Client: The target is the membrane-bound inhibitor of C-type lysozyme from Devosia, a bacterial protein that blocks lysozyme. The binder is an antibody Fv, numbered sequentially along each chain.
Target: MNARFAGPALLAFCLAPCAAFADSGQVELTTAGEFQQTKVTYDCGDNGSLDVSYVNADPNFLAVVPVSGETQPLVFASVLSGSGVRYAAGKYVWWSTGNTANLYDTTQDDNAPALLSCTQK
Starting design: VH: QVQLKQSGPGLVAPSQSLSITCTVSGFSISNGDFSWVRQPPGKGLEWLGVIGESYLTLYNSALKSRLTISKDNSKSQVFLKMNSLQSEDTARYYCASTPEFSTYLQYWGQGTSVTVSA VL: DVLMTQSPLSLPVSLGDQASISCRSSQSLLHFFNRNILEWYLQKPGQSPKLLIYKVSNRFSGVPNRFSGSGSGTDFTLKISRVEAEDLGVYYCFQTLDAHHTFGGGTKLEIK

Folding the sequences together gives this model.
Amino acid sequence: MNARFAGPALLAFCLAPCAAFADSGQVELTTAGEFQQTKVTYDCGDNGSLDVSYVNADPNFLAVVPVSGETQPLVFASVLSGSGVRYAAGKYVWWSTGNTANLYDTTQDDNAPALLSCTQK
Amino acid sequence: QVQLKQSGPGLVAPSQSLSITCTVSGFSISNGDFSWVRQPPGKGLEWLGVIGESYLTLYNSALKSRLTISKDNSKSQVFLKMNSLQSEDTARYYCASTPEFSTYLQYWGQGTSVTVSA
Amino acid sequence: DVLMTQSPLSLPVSLGDQASISCRSSQSLLHFFNRNILEWYLQKPGQSPKLLIYKVSNRFSGVPNRFSGSGSGTDFTLKISRVEAEDLGVYYCFQTLDAHHTFGGGTKLEIK
Repeated sequence: MNARFAGPALLAFCLAPCAAFADSGQVELTTAGEFQQTKVTYDCGDNGSLDVSYVNADPNFLAVVPVSGETQPLVFASVLSGSGVRYAAGKYVWWSTGNTANLYDTTQDDNAPALLSCTQK
Repeated sequence: QVQLKQSGPGLVAPSQSLSITCTVSGFSISNGDFSWVRQPPGKGLEWLGVIGESYLTLYNSALKSRLTISKDNSKSQVFLKMNSLQSEDTARYYCASTPEFSTYLQYWGQGTSVTVSA
Repeated sequence: DVLMTQSPLSLPVSLGDQASISCRSSQSLLHFFNRNILEWYLQKPGQSPKLLIYKVSNRFSGVPNRFSGSGSGTDFTLKISRVEAEDLGVYYCFQTLDAHHTFGGGTKLEIK
């Protein structure tokens, strides 16, 4: 009998205060037309699956993209593109052409490979 | 005033390579995208590829193995190289630009007539 | 690849007629509710192509308002409300959503 292992239940008690440091906020967007949102799953090869949410809040078009090293998905905003569709968040660009999409770090050299190379499932 | 001036026309033997230079004046090519488009005699427009400000390129999927698009920002020049030409490659070749803060082919060169014959 | 099919191939008109040119894509040009990426170009005889319409319906600077573009998804239309002599030539639709950009086959607007 190991009644002395009942102590692990008390250790779970210490994790709750850490979660209390999280905070939330909201932004209300007025849309020119119907608000639309969809989740798209990408196959990123050796980097596995990626779920991206696309948001139409015309005139605002967003992509919500999980980025490795970020604690939450980043909100990317649509920017001008002569080829395909581009979304930007900080140093990152999410660039989609056809059924493919790539993640780029704009602080890298112009010829640096994409951080992710993905195909829509 | 923006101008895209293309190198002169060429008579090219079968299986040889084509090189065309597009010289740009009136804006900096480091800030825009440049496309190549061809038109065989009496036929429609065919897109060949594009080079972006970051040197990223996209190519016509059927021609990709034979095409190289490059640029030299310091000379304001954009280049098309195409290998292994055949008679089907006889066309007028255009360069066209998408300036910064634009998304379409706004400025076009005059075109370069290329004939592939023995 | 995205195939762009235009109809008709030839459109004979009298000056002052209305004209309507169709373009159909093999895949939707709408990127997940984002705007369709579709352009219209005019090539007059002996000239380089010129932009008329971008993002389906936006007239480029200096394009007369007798030109209008419409459509969504896979079906797009260019209309000319009253054809003038300067409008004659070959019209091309063009998509840049796919990595391989494609023109339609062209529609020749000519006097009958």
How does this design sit?

Consultant: VH lays CDR-H2 over one side of the site: VH Leu56 rests on the target's Trp95 and Tyr104, and VH Leu58 on Trp95. VH Thr103, in CDR-H3, meets the target's Leu80 and Ser81. VL covers the strands with CDR-L1, where His31, Phe32 and Phe33 lie against residues such as the target's Val40, Tyr54 and Asn56. In CDR-L3, VL Thr96 and Leu97 pair backbone to backbone with the target's Gly84 and Gly98, and VL His101 hydrogen-bonds to Ser83. All of this is computed, not measured: a structure prediction model supplies the poses, and each swap's effect comes from comparing its interface scores.

Client: First trial: VH Asp33→Glu/VL Thr96→Ala/VL Leu97→Trp. VH Asp33, in CDR-H1, only grazes the target's Gly82. VL Thr96 also hydrogen-bonds through its side chain to Gly82's backbone, and VL Leu97 has just its backbone pairing. True or false: this would cost the binder some of its binding to the target.

Consultant: False; it is predicted to gain binding, and the trio becomes the current lead. VH Glu33 now sits against Gly82 and forms a salt bridge with the target's Arg86. VL Trp97 keeps the backbone pairing and covers Gly98, while VL Ala96 keeps its pairing with Gly84 but gives up the side-chain bond. The new opposite-charge contact probably helps, though the trial can't divide the credit.

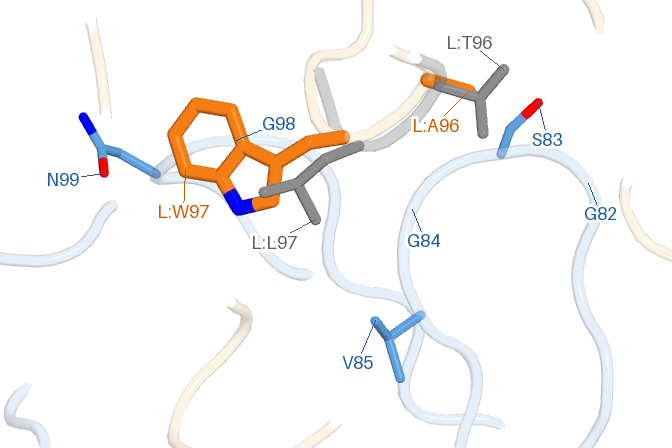
Close-up of VL Leu97→Trp and VL Thr96→Ala, with old side chains in gray, new ones in orange and target residues, including Gly82, Gly84 and Gly98, in blue. Each close-up shows one of several predicted models, with close polar atoms joined by dashes; a bond that most other predictions lack is treated as absent in the text.

Client: Next, VL Ala99→Leu, also in CDR-L3. Ala99 makes only slight contact with the target's Thr97 and Gly98. In what direction, if any, would the swap move binding to the target?

Consultant: Downward, by the prediction, so the current lead stays. Leu99 does settle against Thr97, so the listed contacts don't explain the loss. The larger side chain may simply be too bulky here.

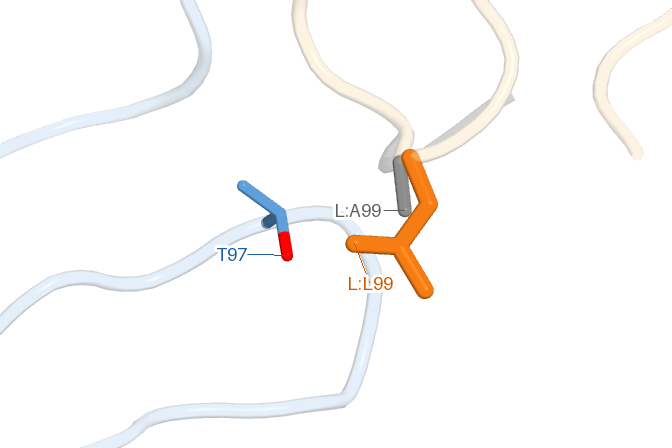
Close-up of VL Ala99→Leu beside the target's Thr97.

Client: Back to CDR-H1, with VH Glu33→Trp. In the current lead, Glu33 touches the target's Gly82 and pairs with Arg86. What does the swap do to binding?

Consultant: It weakens predicted binding, and the lead is unchanged. Trp33 spreads over the target's Ser81, Gly82, Arg86 and Trp95, and VH Glu53 picks up a salt bridge with Arg86. Elsewhere, VH Thr103 comes off Ser81 and VL His31 loses Tyr87. A likely reason is that Trp, for all its surface, can't replace the negative charge Glu33 holds at this spot.

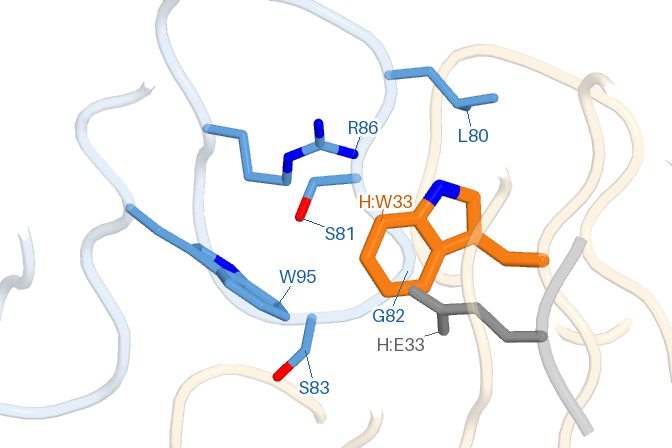
Close-up of VH Glu33→Trp with the target's Ser81, Gly82, Arg86 and Trp95.

Client: Now VH Tyr55→Pro/VH Leu58→Val/VL Asp98→Asn. VH Tyr55 lies against the target's Asp110, VH Leu58 against Trp95, and VL Asp98 hardly meets Thr97 and Gly98. quick q: does this make the binder bind the target better?

Consultant: No, it is predicted to bind far worse, so the lead stands. The model finds no pose it can trust, which leaves no new contacts to read. Pro55 lacks the aromatic ring that covered Asp110, which may contribute, but the trial can't say which swap does the damage.

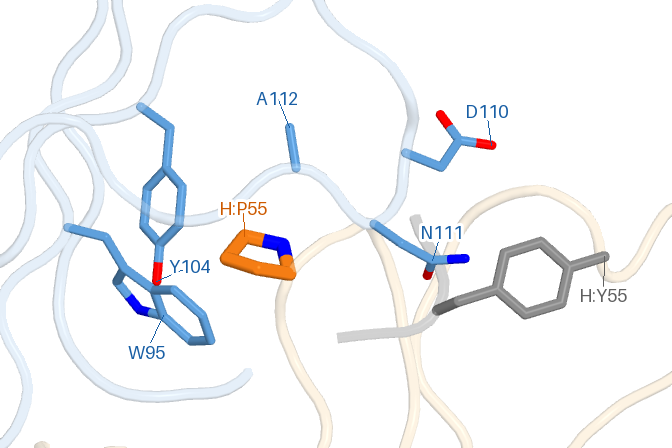
Close-up of VH Tyr55→Pro, the variant laid onto the earlier design's pose, with the target's Trp95, Tyr104 and Asp110.

Client: Consider VH Leu58→Ile/VL Trp97→Tyr. VH Leu58 rests on the target's Trp95; VL Trp97 covers Gly98 and pairs with its backbone. How would the pair change the binder's engagement with the target?

Consultant: It weakens predicted engagement, and the lead is kept. Yet VH Ile58 still sits on Trp95, and VL Tyr97 keeps its contacts while adding a side-chain hydrogen bond to Gly98's backbone. The contacts therefore don't account for the loss. Tyr's smaller ring system may cover less surface than Trp's, but neither swap is tested alone.

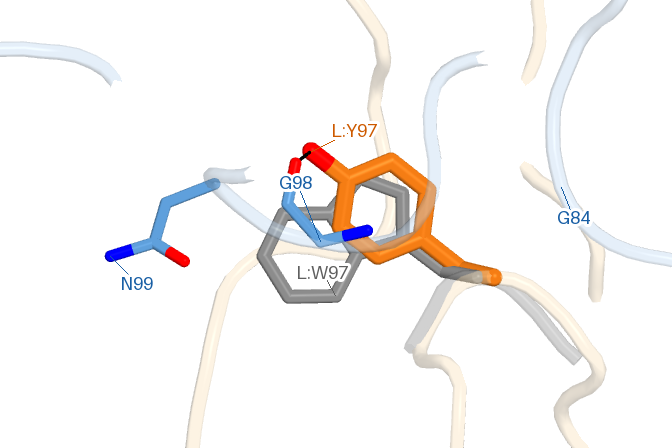
Close-up of VL Trp97→Tyr with the target's Gly84, Gly98 and Asn99.

Client: Then VH Leu58→Glu/VL His31→Tyr. VH Leu58 is again the residue on the target's Trp95. VL His31 lies among Tyr54, Val85 and Tyr87, with a hydrogen bond to Tyr87. True or false: this would cost the binder some of its binding to the target.

Consultant: True, and the predicted loss is large, so the lead holds. Once more there is no reliable pose, hence no contacts to compare. A charged Glu is probably a poor replacement for a greasy Leu facing Trp95. What VL Tyr31 does on its own stays unknown.

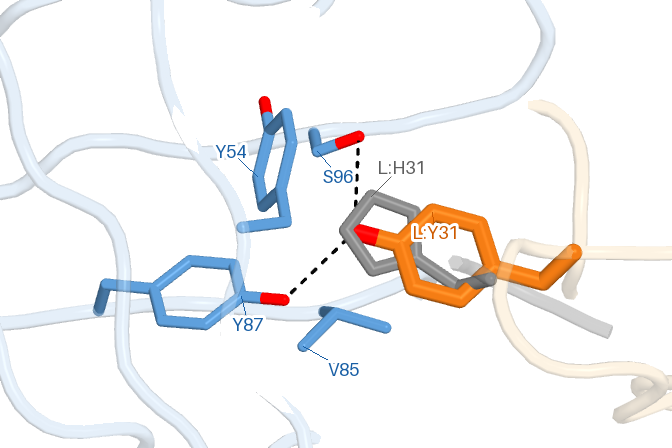
Close-up of VL His31→Tyr with the target's Tyr54, Val85, Tyr87 and Ser96.

Client: A single swap in CDR-H2: VH Ser54→Asn. Ser54 has only light contact with the target's Asp110 and Asn111. In what direction, if any, would it move binding to the target?

Consultant: No direction; predicted binding stays about where it is, and the lead is not replaced. Asn54 makes the same light contact with the same residues. One small polar side chain has likely just stood in for another.

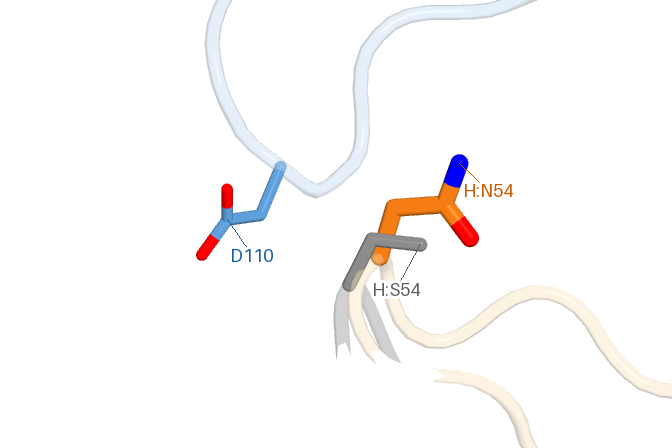
Close-up of VH Ser54→Asn with the target's Asp110.

Client: What does VH Val50→Gln/VL Phe32→Ser do to binding? VH Val50 scarcely reaches the target's Ser83, whereas VL Phe32 nestles against Val40 and Tyr54.

Consultant: It weakens predicted binding, and the lead stays put. VH Gln50 gains a hydrogen bond to Ser83, and VH Glu33 gains one to Gly82's backbone. But VL Ser32 has no lasting contact, VL His31 loses Tyr87, and VL Phe33 leaves Gln36. The missing aromatic bulk at VL 32 is the likelier cause, though the two swaps aren't separated.

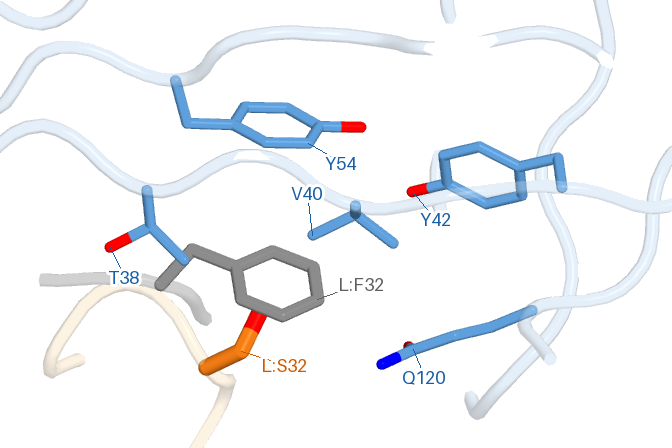
Close-up of VL Phe32→Ser with the target's Val40, Tyr54 and neighbouring residues.

Client: In CDR-H2 again, VH Glu53→Pro/VH Ser54→Glu. In the current lead, Glu53 has no lasting contact, and Ser54 just brushes the target's Asp110 and Asn111. quick q: does this make the binder bind the target better?

Consultant: Yes, predicted binding goes up, and the pair joins the current lead. VH Glu54 now lies against the target's Thr106, while Pro53 only skims Arg86. VH Glu33 gains hydrogen bonds to Ser81 and to Gly82's backbone. VL His31 trades its bond to Tyr87 for one to Ser96, and VL Asn34 comes away from Phe61. Glu54's longer side chain probably helps it reach the target, but Pro53 may share the credit.

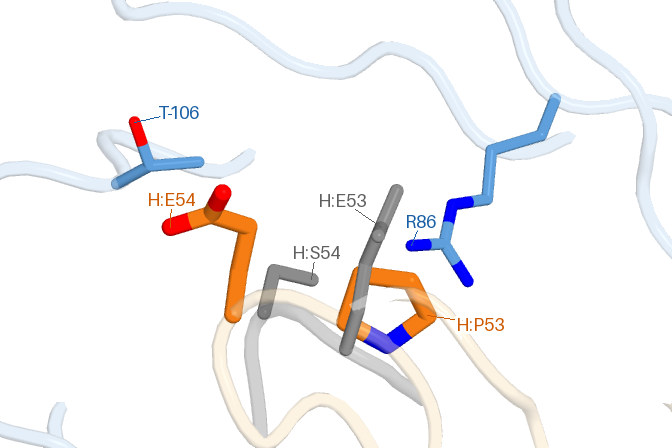
Close-up of VH Ser54→Glu and VH Glu53→Pro, the old binder laid onto the new pose, with the target's Arg86 and Thr106.

Client: Next door is VH Gly52→Val. Gly52 makes only faint contact with the target's Arg86. How would this change the binder's engagement with the target?

Consultant: It strengthens predicted engagement, and Val52 is carried into the current lead. It covers both Arg86 and Trp95. VH Glu54 now forms a salt bridge with Arg86 and touches Val93, while VH Glu33 gives up its bond to Ser81. Since this swap stands alone, the gain is its own, likely because Val offers Trp95 a greasy surface that Gly lacks.

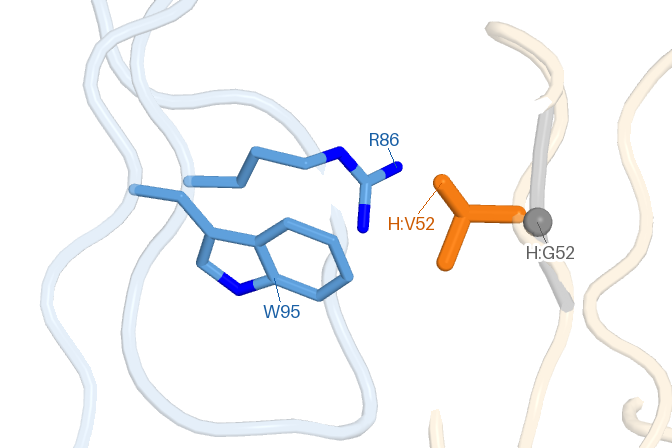
Close-up of VH Gly52→Val with the target's Arg86 and Trp95.

Client: On the light chain, VL Ile37→Leu in CDR-L1, where Ile37 sits on the target's Gly84. True or false: this would cost the binder some of its binding to the target.

Consultant: False; predicted binding is essentially retained, and the lead keeps Ile37. Leu37 sits on Gly84 just as Ile did. The two are similar in size and greasiness, which probably explains the tie.

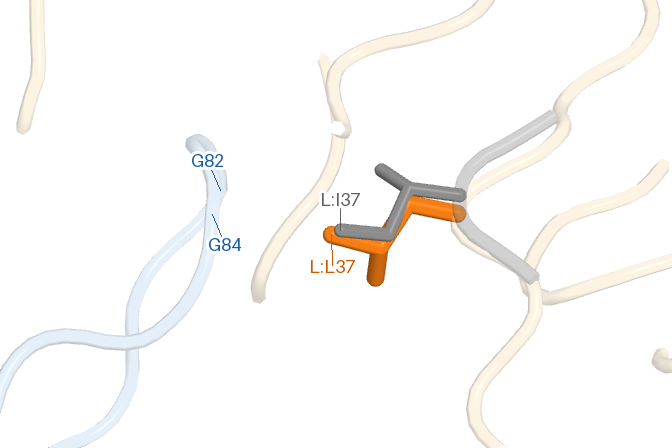
Close-up of VL Ile37→Leu with the target's Gly82 and Gly84.

Client: Now VH Val52→Tyr/VH Glu54→Phe/VH Thr57→Ile. Val52 covers the target's Arg86 and Trp95. Glu54 pairs with Arg86 and also touches Val93 and Thr106. Thr57 is barely in reach of Trp95. In what direction, if any, would this move binding to the target?

Consultant: Sharply downward in the prediction, so the lead stays. Tyr52 keeps Trp95 and gains contact and a hydrogen bond with Ser83, but leaves Arg86. Phe54 holds only Thr106, Ile57 has no steady contact, and VH Leu56 loses Val93. A plausible reason is that Phe54 can't form Glu54's salt bridge, though the swaps come together.

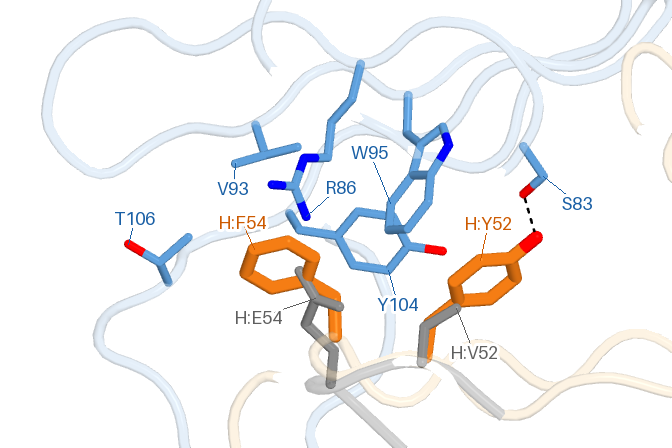
Close-up of VH Glu54→Phe and VH Val52→Tyr, the old binder laid onto the new pose, with the target's Ser83, Arg86, Trp95 and Thr106.

Client: What does VH Pro53→Arg/VL Phe33→Met/VL Asp98→Ser do to binding? VH Pro53 skims the target's Arg86. VL Phe33 lies on Gln36, Tyr54, Val55 and Asn56. VL Asp98 has slight contact with Thr97 and Gly98.

Consultant: It weakens predicted binding by a wide margin, and the lead remains. VL Met33 leaves Phe33's partners for Phe61, Ser78, Val85 and Tyr87. VH Arg53 finds no stable contact, and VL Ser98 touches what Asp98 did. New hydrogen bonds from VH Glu33 to Ser83 and from VL Phe32's backbone to Asn56 don't rescue it, and VH Leu56 loses Val93. Losing Phe33's flat ring is one likely cause, but not an isolated one.

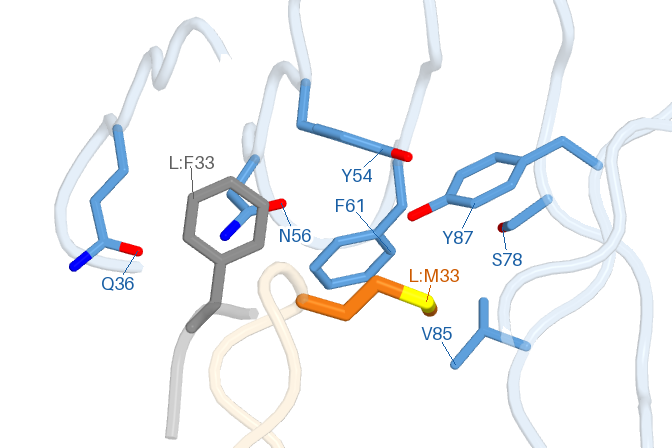
Close-up of VL Phe33→Met with target residues including Gln36, Tyr54, Asn56, Phe61 and Tyr87.

Client: And VH Leu56→Phe/VL Ala96→Val? VH Leu56 sits among the target's Val93, Trp95 and Tyr104; VL Ala96 pairs with Gly84 through its backbone. quick q: does this make the binder bind the target better?

Consultant: No, it is predicted to bind far worse. On paper nothing is lost: VH Phe56 keeps those neighbours and adds Thr106, and VL Val96 keeps its pairing and adds Gly82. The contacts don't explain the drop. Extra bulk in an already filled space is a possible reason, at either position or both.

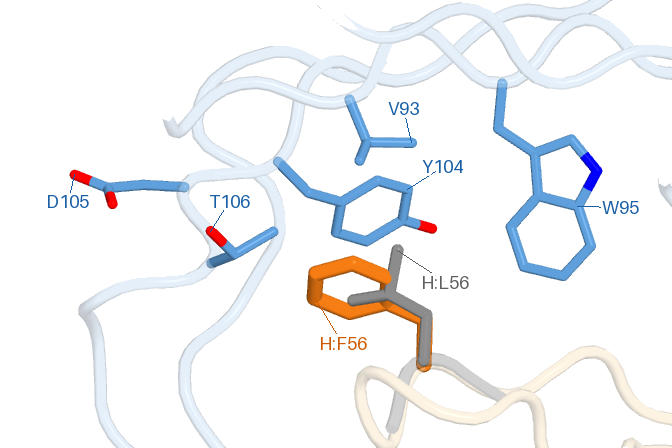
Close-up of VH Leu56→Phe with the target's Val93, Trp95, Tyr104 and Thr106.

Client: So which design ends up as the overall best?

Consultant: The lead set by VH Gly52→Val. It carries VH Glu33, Val52, Pro53 and Glu54 with VL Ala96 and Trp97, and its predicted binding is far better than the starting design's. The model is confident of the interface, but whether it binds in reality is unknown.
Final design: VH: QVQLKQSGPGLVAPSQSLSITCTVSGFSISNGEFSWVRQPPGKGLEWLGVIVPEYLTLYNSALKSRLTISKDNSKSQVFLKMNSLQSEDTARYYCASTPEFSTYLQYWGQGTSVTVSA VL: DVLMTQSPLSLPVSLGDQASISCRSSQSLLHFFNRNILEWYLQKPGQSPKLLIYKVSNRFSGVPNRFSGSGSGTDFTLKISRVEAEDLGVYYCFQAWDAHHTFGGGTKLEIK

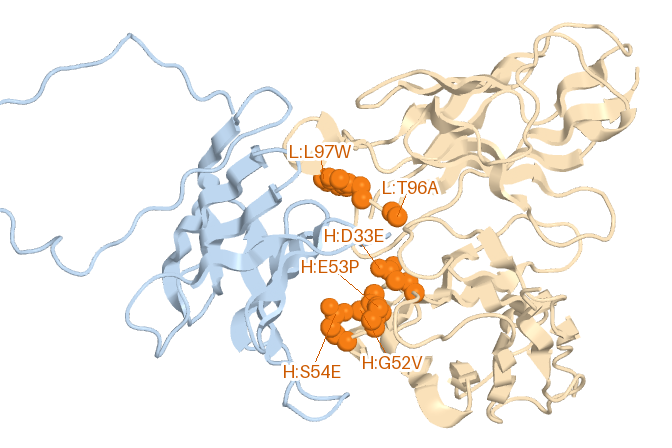
The whole final complex, target in pale blue and binder in pale orange, with the side chains that differ from the start as orange spheres.

Client: What does this target want from a binder?

Consultant: The predictions favor negative charge from VH facing the target's Arg86. Glu33 and Glu54 both pair with it in the final design; Trp at 33 loses ground by itself, while Phe at 54 fails only in company.

Around the target's Trp95, they favor greasy side chains of moderate size. Val52 beats Gly on its own, and Leu is the best residue seen at VH 56 and 58, although every alternative there came with other swaps. Charge at 58 looks especially risky. VH Tyr55, over Asp110, is worth keeping, with the same caution.

On VL, the predictions favor aromatic Phe at 32 and 33 against the strands, and Trp at 97 over Gly98, again from combined trials. VL 96 and 99 seem to suit small residues: Leu at 99 hurts alone, while Val at 96 is only suspect. VL 37 accepts Ile or Leu equally.

What to avoid is trading away charge at VH 33 or adding bulk at VL 99. Nor is a longer contact list a safe guide, since several swaps here add contacts and are still predicted to bind worse.